Side-chain changes in an antibody Fv modelled against DNA polymerase subunit beta

The target is a protein from Alphaproteobacteria annotated as DNA polymerase subunit beta, possibly a single domain of it. The site spans its N-terminal helix, a second helix and neighbouring loops.

Target sequence: MIDERNIQQIGTLLAEAIGPSRIILFGSFARGDAREESDLDLLVVEPAVENRVREITRLQQLLRPLRIPVDLLVCSVAEMEERRTYSSGAIYWALQEGRIIHDSLG

Starting Fv: VH: QVQLVQSGAEVKKPGASVKLSCKASGFSSNKYIISWVRQAPGQGLEWMGEINMPYLFPNYAQKFQGRVTITADTSTSTAYMELSSLRSEDTAVYYCARIFYEDDEDYPGDLIFYIDSWGQGTLVTVSS VL: DIQMTQSPSSLSASVGDKVTITCHASQGISNGPAWYQQKPGKAPKPLIYAASNLASGVPSRFSGGGSGADYTLTISSLQPEDFATYYCQQFYINPVTFGQGTKVEIK

Folding the sequences together gives this model.
Amino acid sequence: MIDERNIQQIGTLLAEAIGPSRIILFGSFARGDAREESDLDLLVVEPAVENRVREITRLQQLLRPLRIPVDLLVCSVAEMEERRTYSSGAIYWALQEGRIIHDSLG
Amino acid sequence: QVQLVQSGAEVKKPGASVKLSCKASGFSSNKYIISWVRQAPGQGLEWMGEINMPYLFPNYAQKFQGRVTITADTSTSTAYMELSSLRSEDTAVYYCARIFYEDDEDYPGDLIFYIDSWGQGTLVTVSS
Amino acid sequence: DIQMTQSPSSLSASVGDKVTITCHASQGISNGPAWYQQKPGKAPKPLIYAASNLASGVPSRFSGGGSGADYTLTISSLQPEDFATYYCQQFYINPVTFGQGTKVEIK
Repeated sequence: MIDERNIQQIGTLLAEAIGPSRIILFGSFARGDAREESDLDLLVVEPAVENRVREITRLQQLLRPLRIPVDLLVCSVAEMEERRTYSSGAIYWALQEGRIIHDSLG
Repeated sequence: QVQLVQSGAEVKKPGASVKLSCKASGFSSNKYIISWVRQAPGQGLEWMGEINMPYLFPNYAQKFQGRVTITADTSTSTAYMELSSLRSEDTAVYYCARIFYEDDEDYPGDLIFYIDSWGQGTLVTVSS
Repeated sequence: DIQMTQSPSSLSASVGDKVTITCHASQGISNGPAWYQQKPGKAPKPLIYAASNLASGVPSRFSGGGSGADYTLTISSLQPEDFATYYCQQFYINPVTFGQGTKVEIK
């Protein structure tokens, strides 16, 4: 099972591919109740996102050689601020319950 | 030619640790994974874990979590596997193997993984 | 964990026979299995990857097939050097798992 050191390595790897970003761990790994088969749930916040599906694909490809199950969500800073108070869903709950593992947004 | 050369046989007592090495040569790229697989006498193959060489990112089988440590030295192209708290059932031949990976042309964004090379094996005997 | 179950566990065959070994995965595997040949005292040797692709230097009498959860390794005309133990393996999810092996012996 993935440990905290490995989680931090993944955060660093993503941040190097993106530049300025905030990476938030959520779900079972953030709660501390992850099981062997649990996906690693990450929200990636970028200053701007032109195409969310393409960006998720790009980041997933980066992580595929690590052979770990990862669920990625991607949003812009603007979307993060809007969803902090006005919606529910995966991004909202990631922001409420998640743990920041990398933050280089200015 | 691609070769994986492993360290020599070991004889250990229960409770000891062993650290095995696997030196890779003949590879043109560092984009590969070194996997550790063991085989007890008369038994099949059992995966223990692996290390991704570009990122030095290890994965372990849950059965060995806490007892196995897999590391690598990229300057020498050598992977290591250390198994602690040895028991008689750890008596086995330990293989390293190279996992190559490439893009899946039929499913963009996916990878195809396969072992293209095996080391010669290292016998570890654990006896009192 | 994905269990890989090979059938048969052993078989006896003569030179020239067609041999088919099956591998059943406990759930579907999208990339298909790899297959290995192992002789006593030797490391495994790759035969097939991604269900049906021949590894480098493997004779064309070896072939792989199947899809979903059910896969086969076929030796079209058994040769004296083919008497060995054969393993299937999945790379779909960790932990990596192997079949229990199929021993092919001289009749």

All structures and outcomes here are computational: a prediction, not an assay, decides each one. HC and LC mark the antibody's heavy and light chains, each numbered sequentially, and residues without either label belong to the target. Each mutant is built on and compared with the baseline, the best design so far.

Initially, HC CDR-H2 lies against Asn6, Gln9, Ile10, Leu13, Leu66 and Ile68. HC CDR-H3 covers Arg64 and Pro65, with a salt bridge from HC Asp110 to Arg64, and both chains meet Arg67.

1. The first mutant combines HC F57H, Y101L and F113Y. HC Phe57 rests against Asn6, Gln9, Ile10, Leu66 and Ile68, HC Tyr101 against Pro65, and HC Phe113 against Arg67. Grafting these changes onto the baseline greatly loosens its predicted grip, and they are dropped. The mutant cannot be placed reliably on the target. Added polarity at nonpolar contacts may contribute, but no change is tested alone.

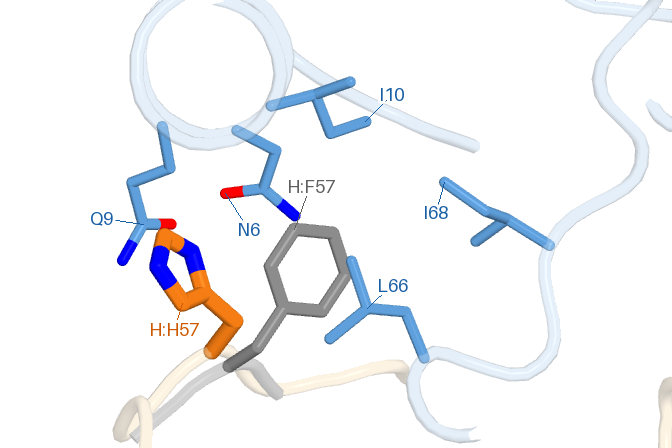
HC F57H is overlaid on the baseline pose near Asn6, Gln9, Ile10, Leu66 and Ile68, with the old side chain gray, the new one orange and target residues blue. In every panel, a dashed line is a polar contact in that particular model; the text counts only contacts that most of the models share.

2. LC V96L lengthens a CDR-L3 side chain that only grazes Arg67. What it does to predicted binding is leave it about as is, so the baseline stands. LC Leu96 makes fuller contact with Arg67, but the backbone of LC Phe91 loses its hydrogen bond to that arginine. The gain and loss may cancel.

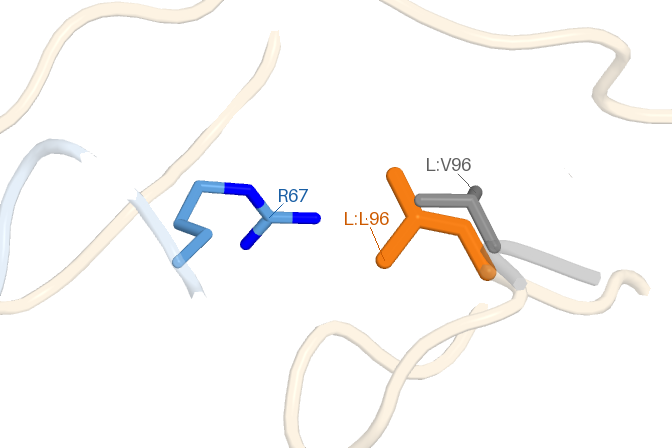
LC V96L is shown beside Arg67.

3. HC I33P alters a CDR-H1 residue at the margin of Pro65 and Arg67, while HC F57M replaces the ring lying between the N-terminal helix and Leu66. The pair seems to diminish predicted affinity and is not kept. The binding geometry is too uncertain to assign contacts. Proline might distort the strand at HC 33, though the methionine could also be responsible.

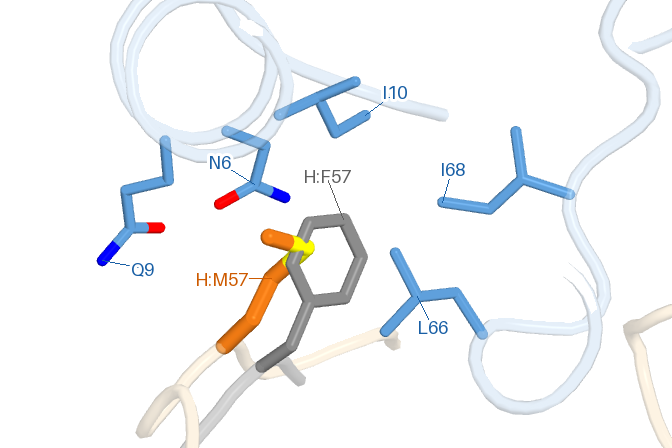
HC F57M is shown with Asn6, Gln9, Ile10, Leu66 and Ile68.

4. HC E50Q and LC F91R both affect partners of Arg67: HC Glu50 forms a salt bridge with it, and LC Phe91 a backbone hydrogen bond. Together they loosen the modelled grip sharply and are discarded. No dependable complex emerges. Removing a negative charge and adding a positive one near an arginine is a plausible cause, although the effects cannot be separated.

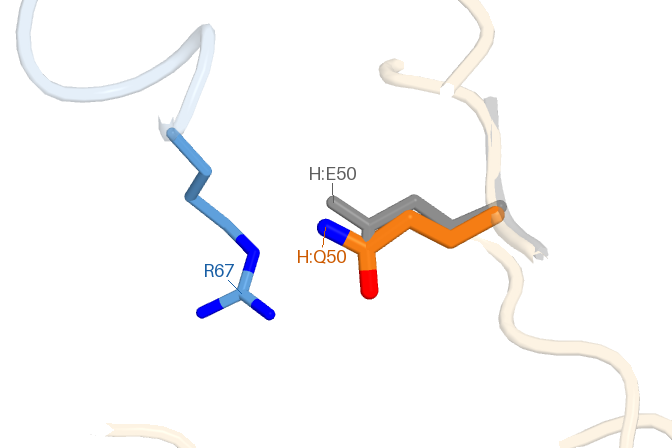
HC E50Q is overlaid on the baseline pose beside Arg67.

5. This mutant carries HC N59L with LC F91G and N94L. HC Asn59 hydrogen-bonds to the Leu66 backbone, LC Phe91 uses its own backbone to bond to Arg67, and LC Asn94 bonds to both the backbone and side chain of Arg67. The changes strengthen predicted binding greatly and form the new baseline. HC Leu59 now lies against Ile68, LC Leu94 meets Met1 and Arg67, and the HC Pro58 backbone gains a hydrogen bond to Asn6. LC Gly91 keeps its bond, which needs no side chain. Nonpolar contact may suit this edge better than the asparagines' hydrogen bonds, but the credit belongs to the group.

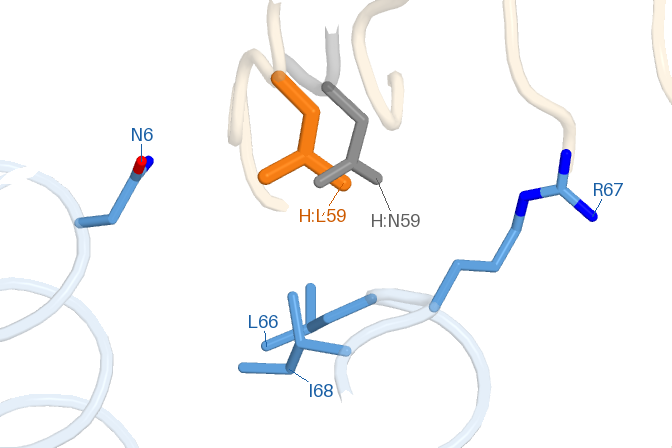
HC N59L is shown with Asn6, Leu66, Arg67 and Ile68.

6. HC I33F enlarges a residue now in contact with Arg67, and HC Y55L replaces the ring covering Leu13 and Leu66. The pair seems to diminish predicted affinity severely and is rejected. Both new side chains keep those partners, but CDR-H3 rearranges: HC Asp103 takes over the Arg64 salt bridge from HC Asp110, and HC Leu111 and Phe113 lose contact with Pro65. Crowding by the new phenylalanine, or loss of the tyrosine's broad face, may unsettle the fit.

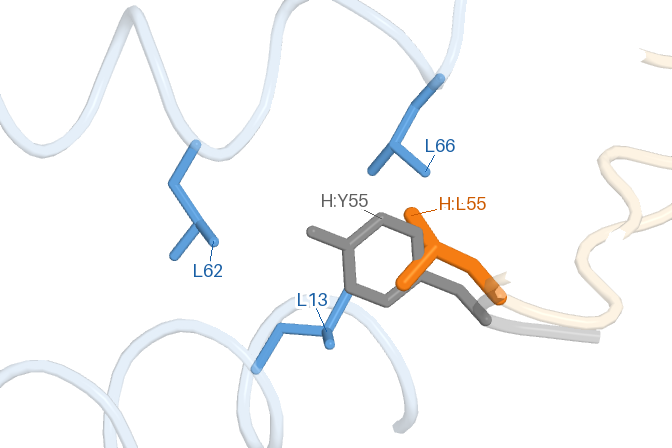
HC Y55L is shown with Leu13, Leu62 and Leu66.

7. HC P58A changes a CDR-H2 residue whose backbone hydrogen-bonds to Asn6. Grafting it onto the baseline improves the predicted grip, and it is carried forward. HC Ala58 makes the same bond, so the contacts do not explain the gain. Removing the proline ring may let the backbone settle more comfortably.

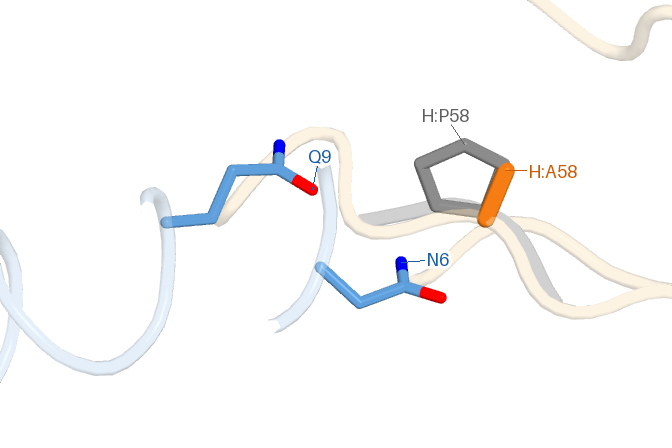
HC P58A is shown with Asn6 and Gln9.

8. HC A58W, HC G109Y and LC P95K all introduce larger side chains. HC Ala58 and Gly109 make backbone hydrogen bonds to Asn6 and Arg64, respectively, and LC Pro95 brushes Glu36. The combination weakens computed binding greatly and is dropped. Both bonds survive, HC Trp58 reaches Arg5, HC Tyr109 reaches Gln61, and LC Lys95 forms a salt bridge with Glu36. However, LC Leu94 shifts toward Pro69, trading side-chain contact with Arg67 for a backbone bond, and HC Asn52 leaves Leu66. The added contacts may come at the cost of strained loops.

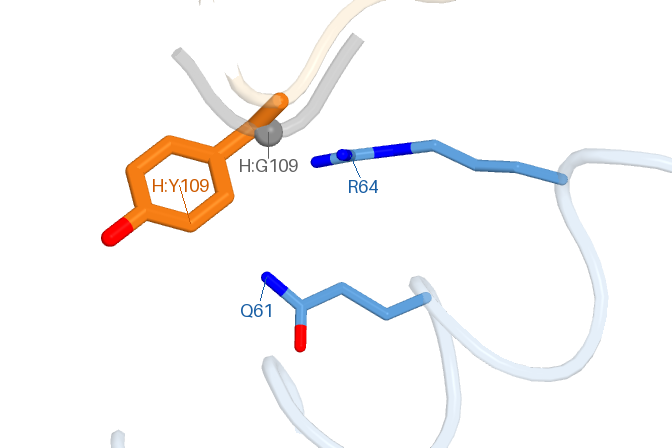
HC G109Y is shown with Gln61 and Arg64.

9. HC I33A shortens the isoleucine lying against Arg67. It seems to diminish predicted affinity, so the isoleucine stays. HC Ala33 has no persistent contact with the target, while HC Glu50 presses closer to Arg67. In this baseline, the isoleucine probably helps enclose the arginine.

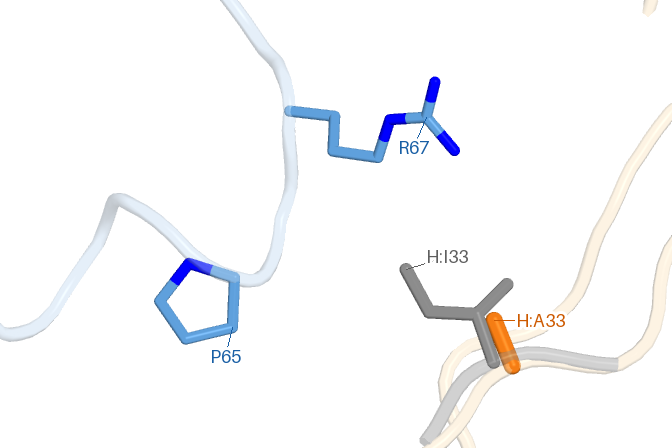
HC I33A is shown with Pro65 and Arg67.

10. HC I99V trims a CDR-H3 residue on the fringe of Arg67. Grafting it onto the baseline leaves the predicted grip essentially unchanged, and it is not adopted. HC Val99 remains just within reach of Arg67, although HC Ile33 loses its close contact there. The missing carbon appears to matter little.

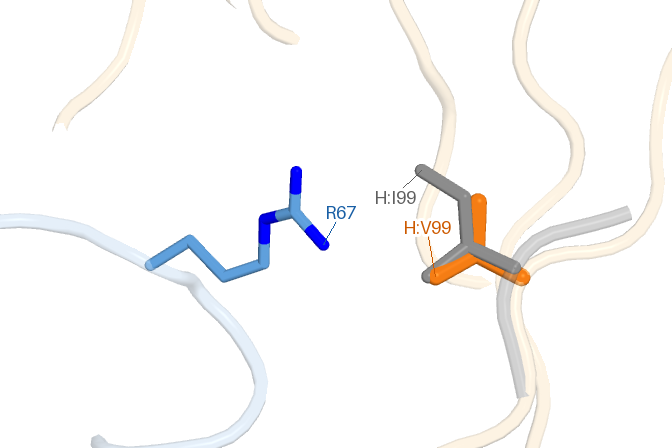
HC I99V is shown beside Arg67.

11. HC L56D and F57I change adjacent CDR-H2 residues. The HC Leu56 backbone hydrogen-bonds to Gln9, and HC Phe57 still spans Asn6, Gln9, Ile10, Leu66 and Ile68. The pair strengthens predicted binding and becomes the baseline. HC Asp56 keeps the backbone bond, while HC Ile57 contacts only Gln9 and Leu66. HC Tyr55 gains contact with Pro65 and a hydrogen bond to the Leu62 backbone, and HC Phe113 reaches Arg64. Meanwhile, HC Ile33 eases away from Arg67, HC Leu59 leaves Ile68, and HC Gly109 loses its bond to Arg64. The smaller isoleucine may let the tyrosine seat better, though the aspartate could contribute too.

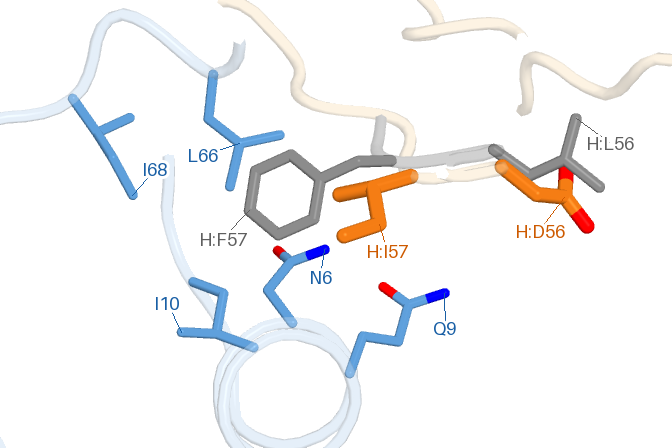
HC F57I and L56D are shown with Asn6, Gln9, Ile10, Leu66 and Ile68.

12. HC D56N neutralizes the residue whose backbone bonds to Gln9. LC L94F enlarges a leucine that contacts Met1 and Arg67 and shares a backbone hydrogen bond with the latter. The pair seems to diminish predicted affinity and is not kept. HC Asn56 only skims Gln9. LC Phe94 keeps its backbone bond and Met1 contact but lies against Ile68 instead of Arg67, and LC Pro95 loses Met1. Either the lost Gln9 bond or the bulkier ring could account for the decline.

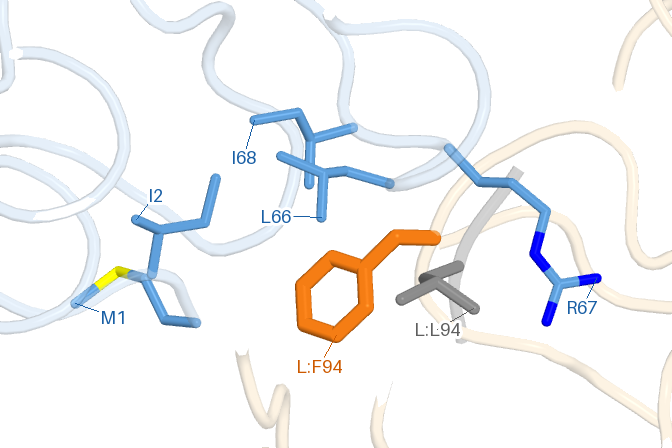
LC L94F is shown with Met1, Ile2, Leu66, Arg67 and Ile68.

13. HC E50D shortens the acid paired with Arg67 while preserving its charge. Grafting it onto the baseline greatly loosens the predicted grip, so glutamate stays. The salt bridge persists, but LC Gly91 loses its bond to Arg67, and Arg64 loses both its salt bridge with HC Asp110 and its contact with HC Phe113. Restored contacts from HC Leu59 to Ile68 and HC Gly109 to Arg64 do not compensate. The shorter acid probably draws Arg67 out of position, disturbing the surrounding fit.

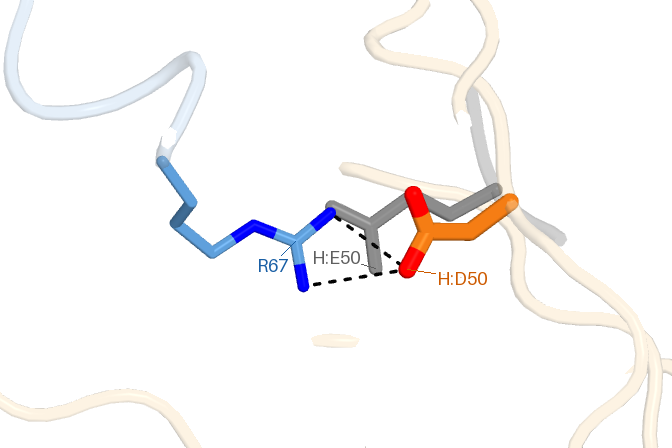
HC E50D is shown beside Arg67.

14. This mutant combines HC S28T, I33A and D104N. HC Ser28 and Asp104 have no lasting target contacts, and HC Ile33 now only skirts Pro65 and Arg67. The changes leave predicted binding about as is and are not adopted. None of the new side chains holds a contact, and HC Asp56 loses its bond to Gln9. I33A may cost less than in mutant 9 because the isoleucine has already drawn back, although the accompanying changes could mask a penalty.

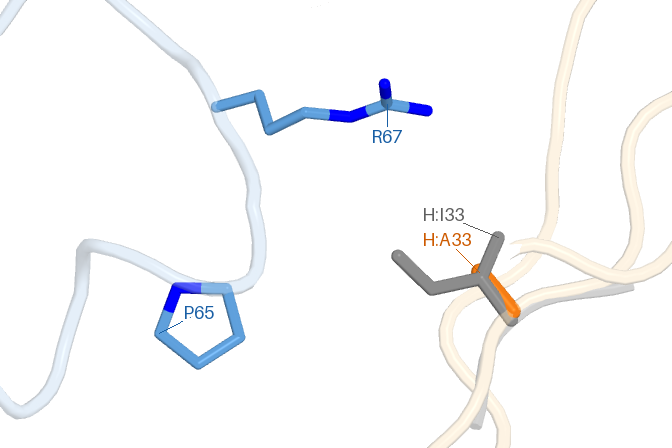
HC I33A is shown with Pro65 and Arg67.

The best design overall is mutant 11, which carries HC L56D, F57I, P58A and N59L with LC F91G and N94L. Its interface is modelled with confidence, and it is predicted to bind far better than the starting Fv.

Final Fv: VH: QVQLVQSGAEVKKPGASVKLSCKASGFSSNKYIISWVRQAPGQGLEWMGEINMPYDIALYAQKFQGRVTITADTSTSTAYMELSSLRSEDTAVYYCARIFYEDDEDYPGDLIFYIDSWGQGTLVTVSS VL: DIQMTQSPSSLSASVGDKVTITCHASQGISNGPAWYQQKPGKAPKPLIYAASNLASGVPSRFSGGGSGADYTLTISSLQPEDFATYYCQQGYILPVTFGQGTKVEIK

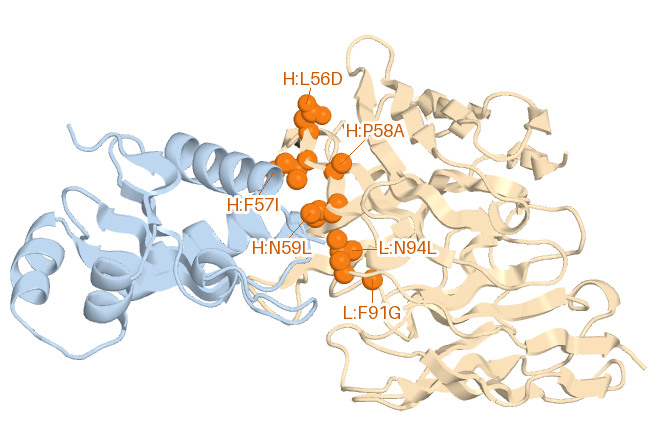
The final complex is shown with the target pale blue, the binder pale orange and side chains that differ from the start as orange spheres.

The predictions favor a binder organized around Arg67. Glutamate at HC 50 supplies both the charge and the reach to pair with it, LC Gly91 and Leu94 add backbone hydrogen bonds, and LC Leu94 and HC Phe113 provide nonpolar cover. Arg64 and Pro65 suit an acid at HC 110 flanked by HC Leu111 and Phe113, with HC Tyr101 against the proline. Along the helices, the favored arrangement has tyrosine at HC 55 over Leu13, Pro65 and Leu66, followed by Asp, Ile, Ala and Leu at HC 56 to 59, whose backbone bonds to Gln9 and Asn6. Among the adopted changes, only alanine at HC 58 is supported in isolation.

The clearest change to avoid is shortening HC Glu50, and trimming HC Ile33 is unfavorable while it contacts Arg67. Combined mutants also argue, less directly, against shifting the charge near Arg67 toward positive and against large rings at HC 33, 58 and 109 or LC 94. Additional contacts do not reliably improve predicted binding, particularly when the fit around Arg64, Pro65 and Arg67 is disturbed.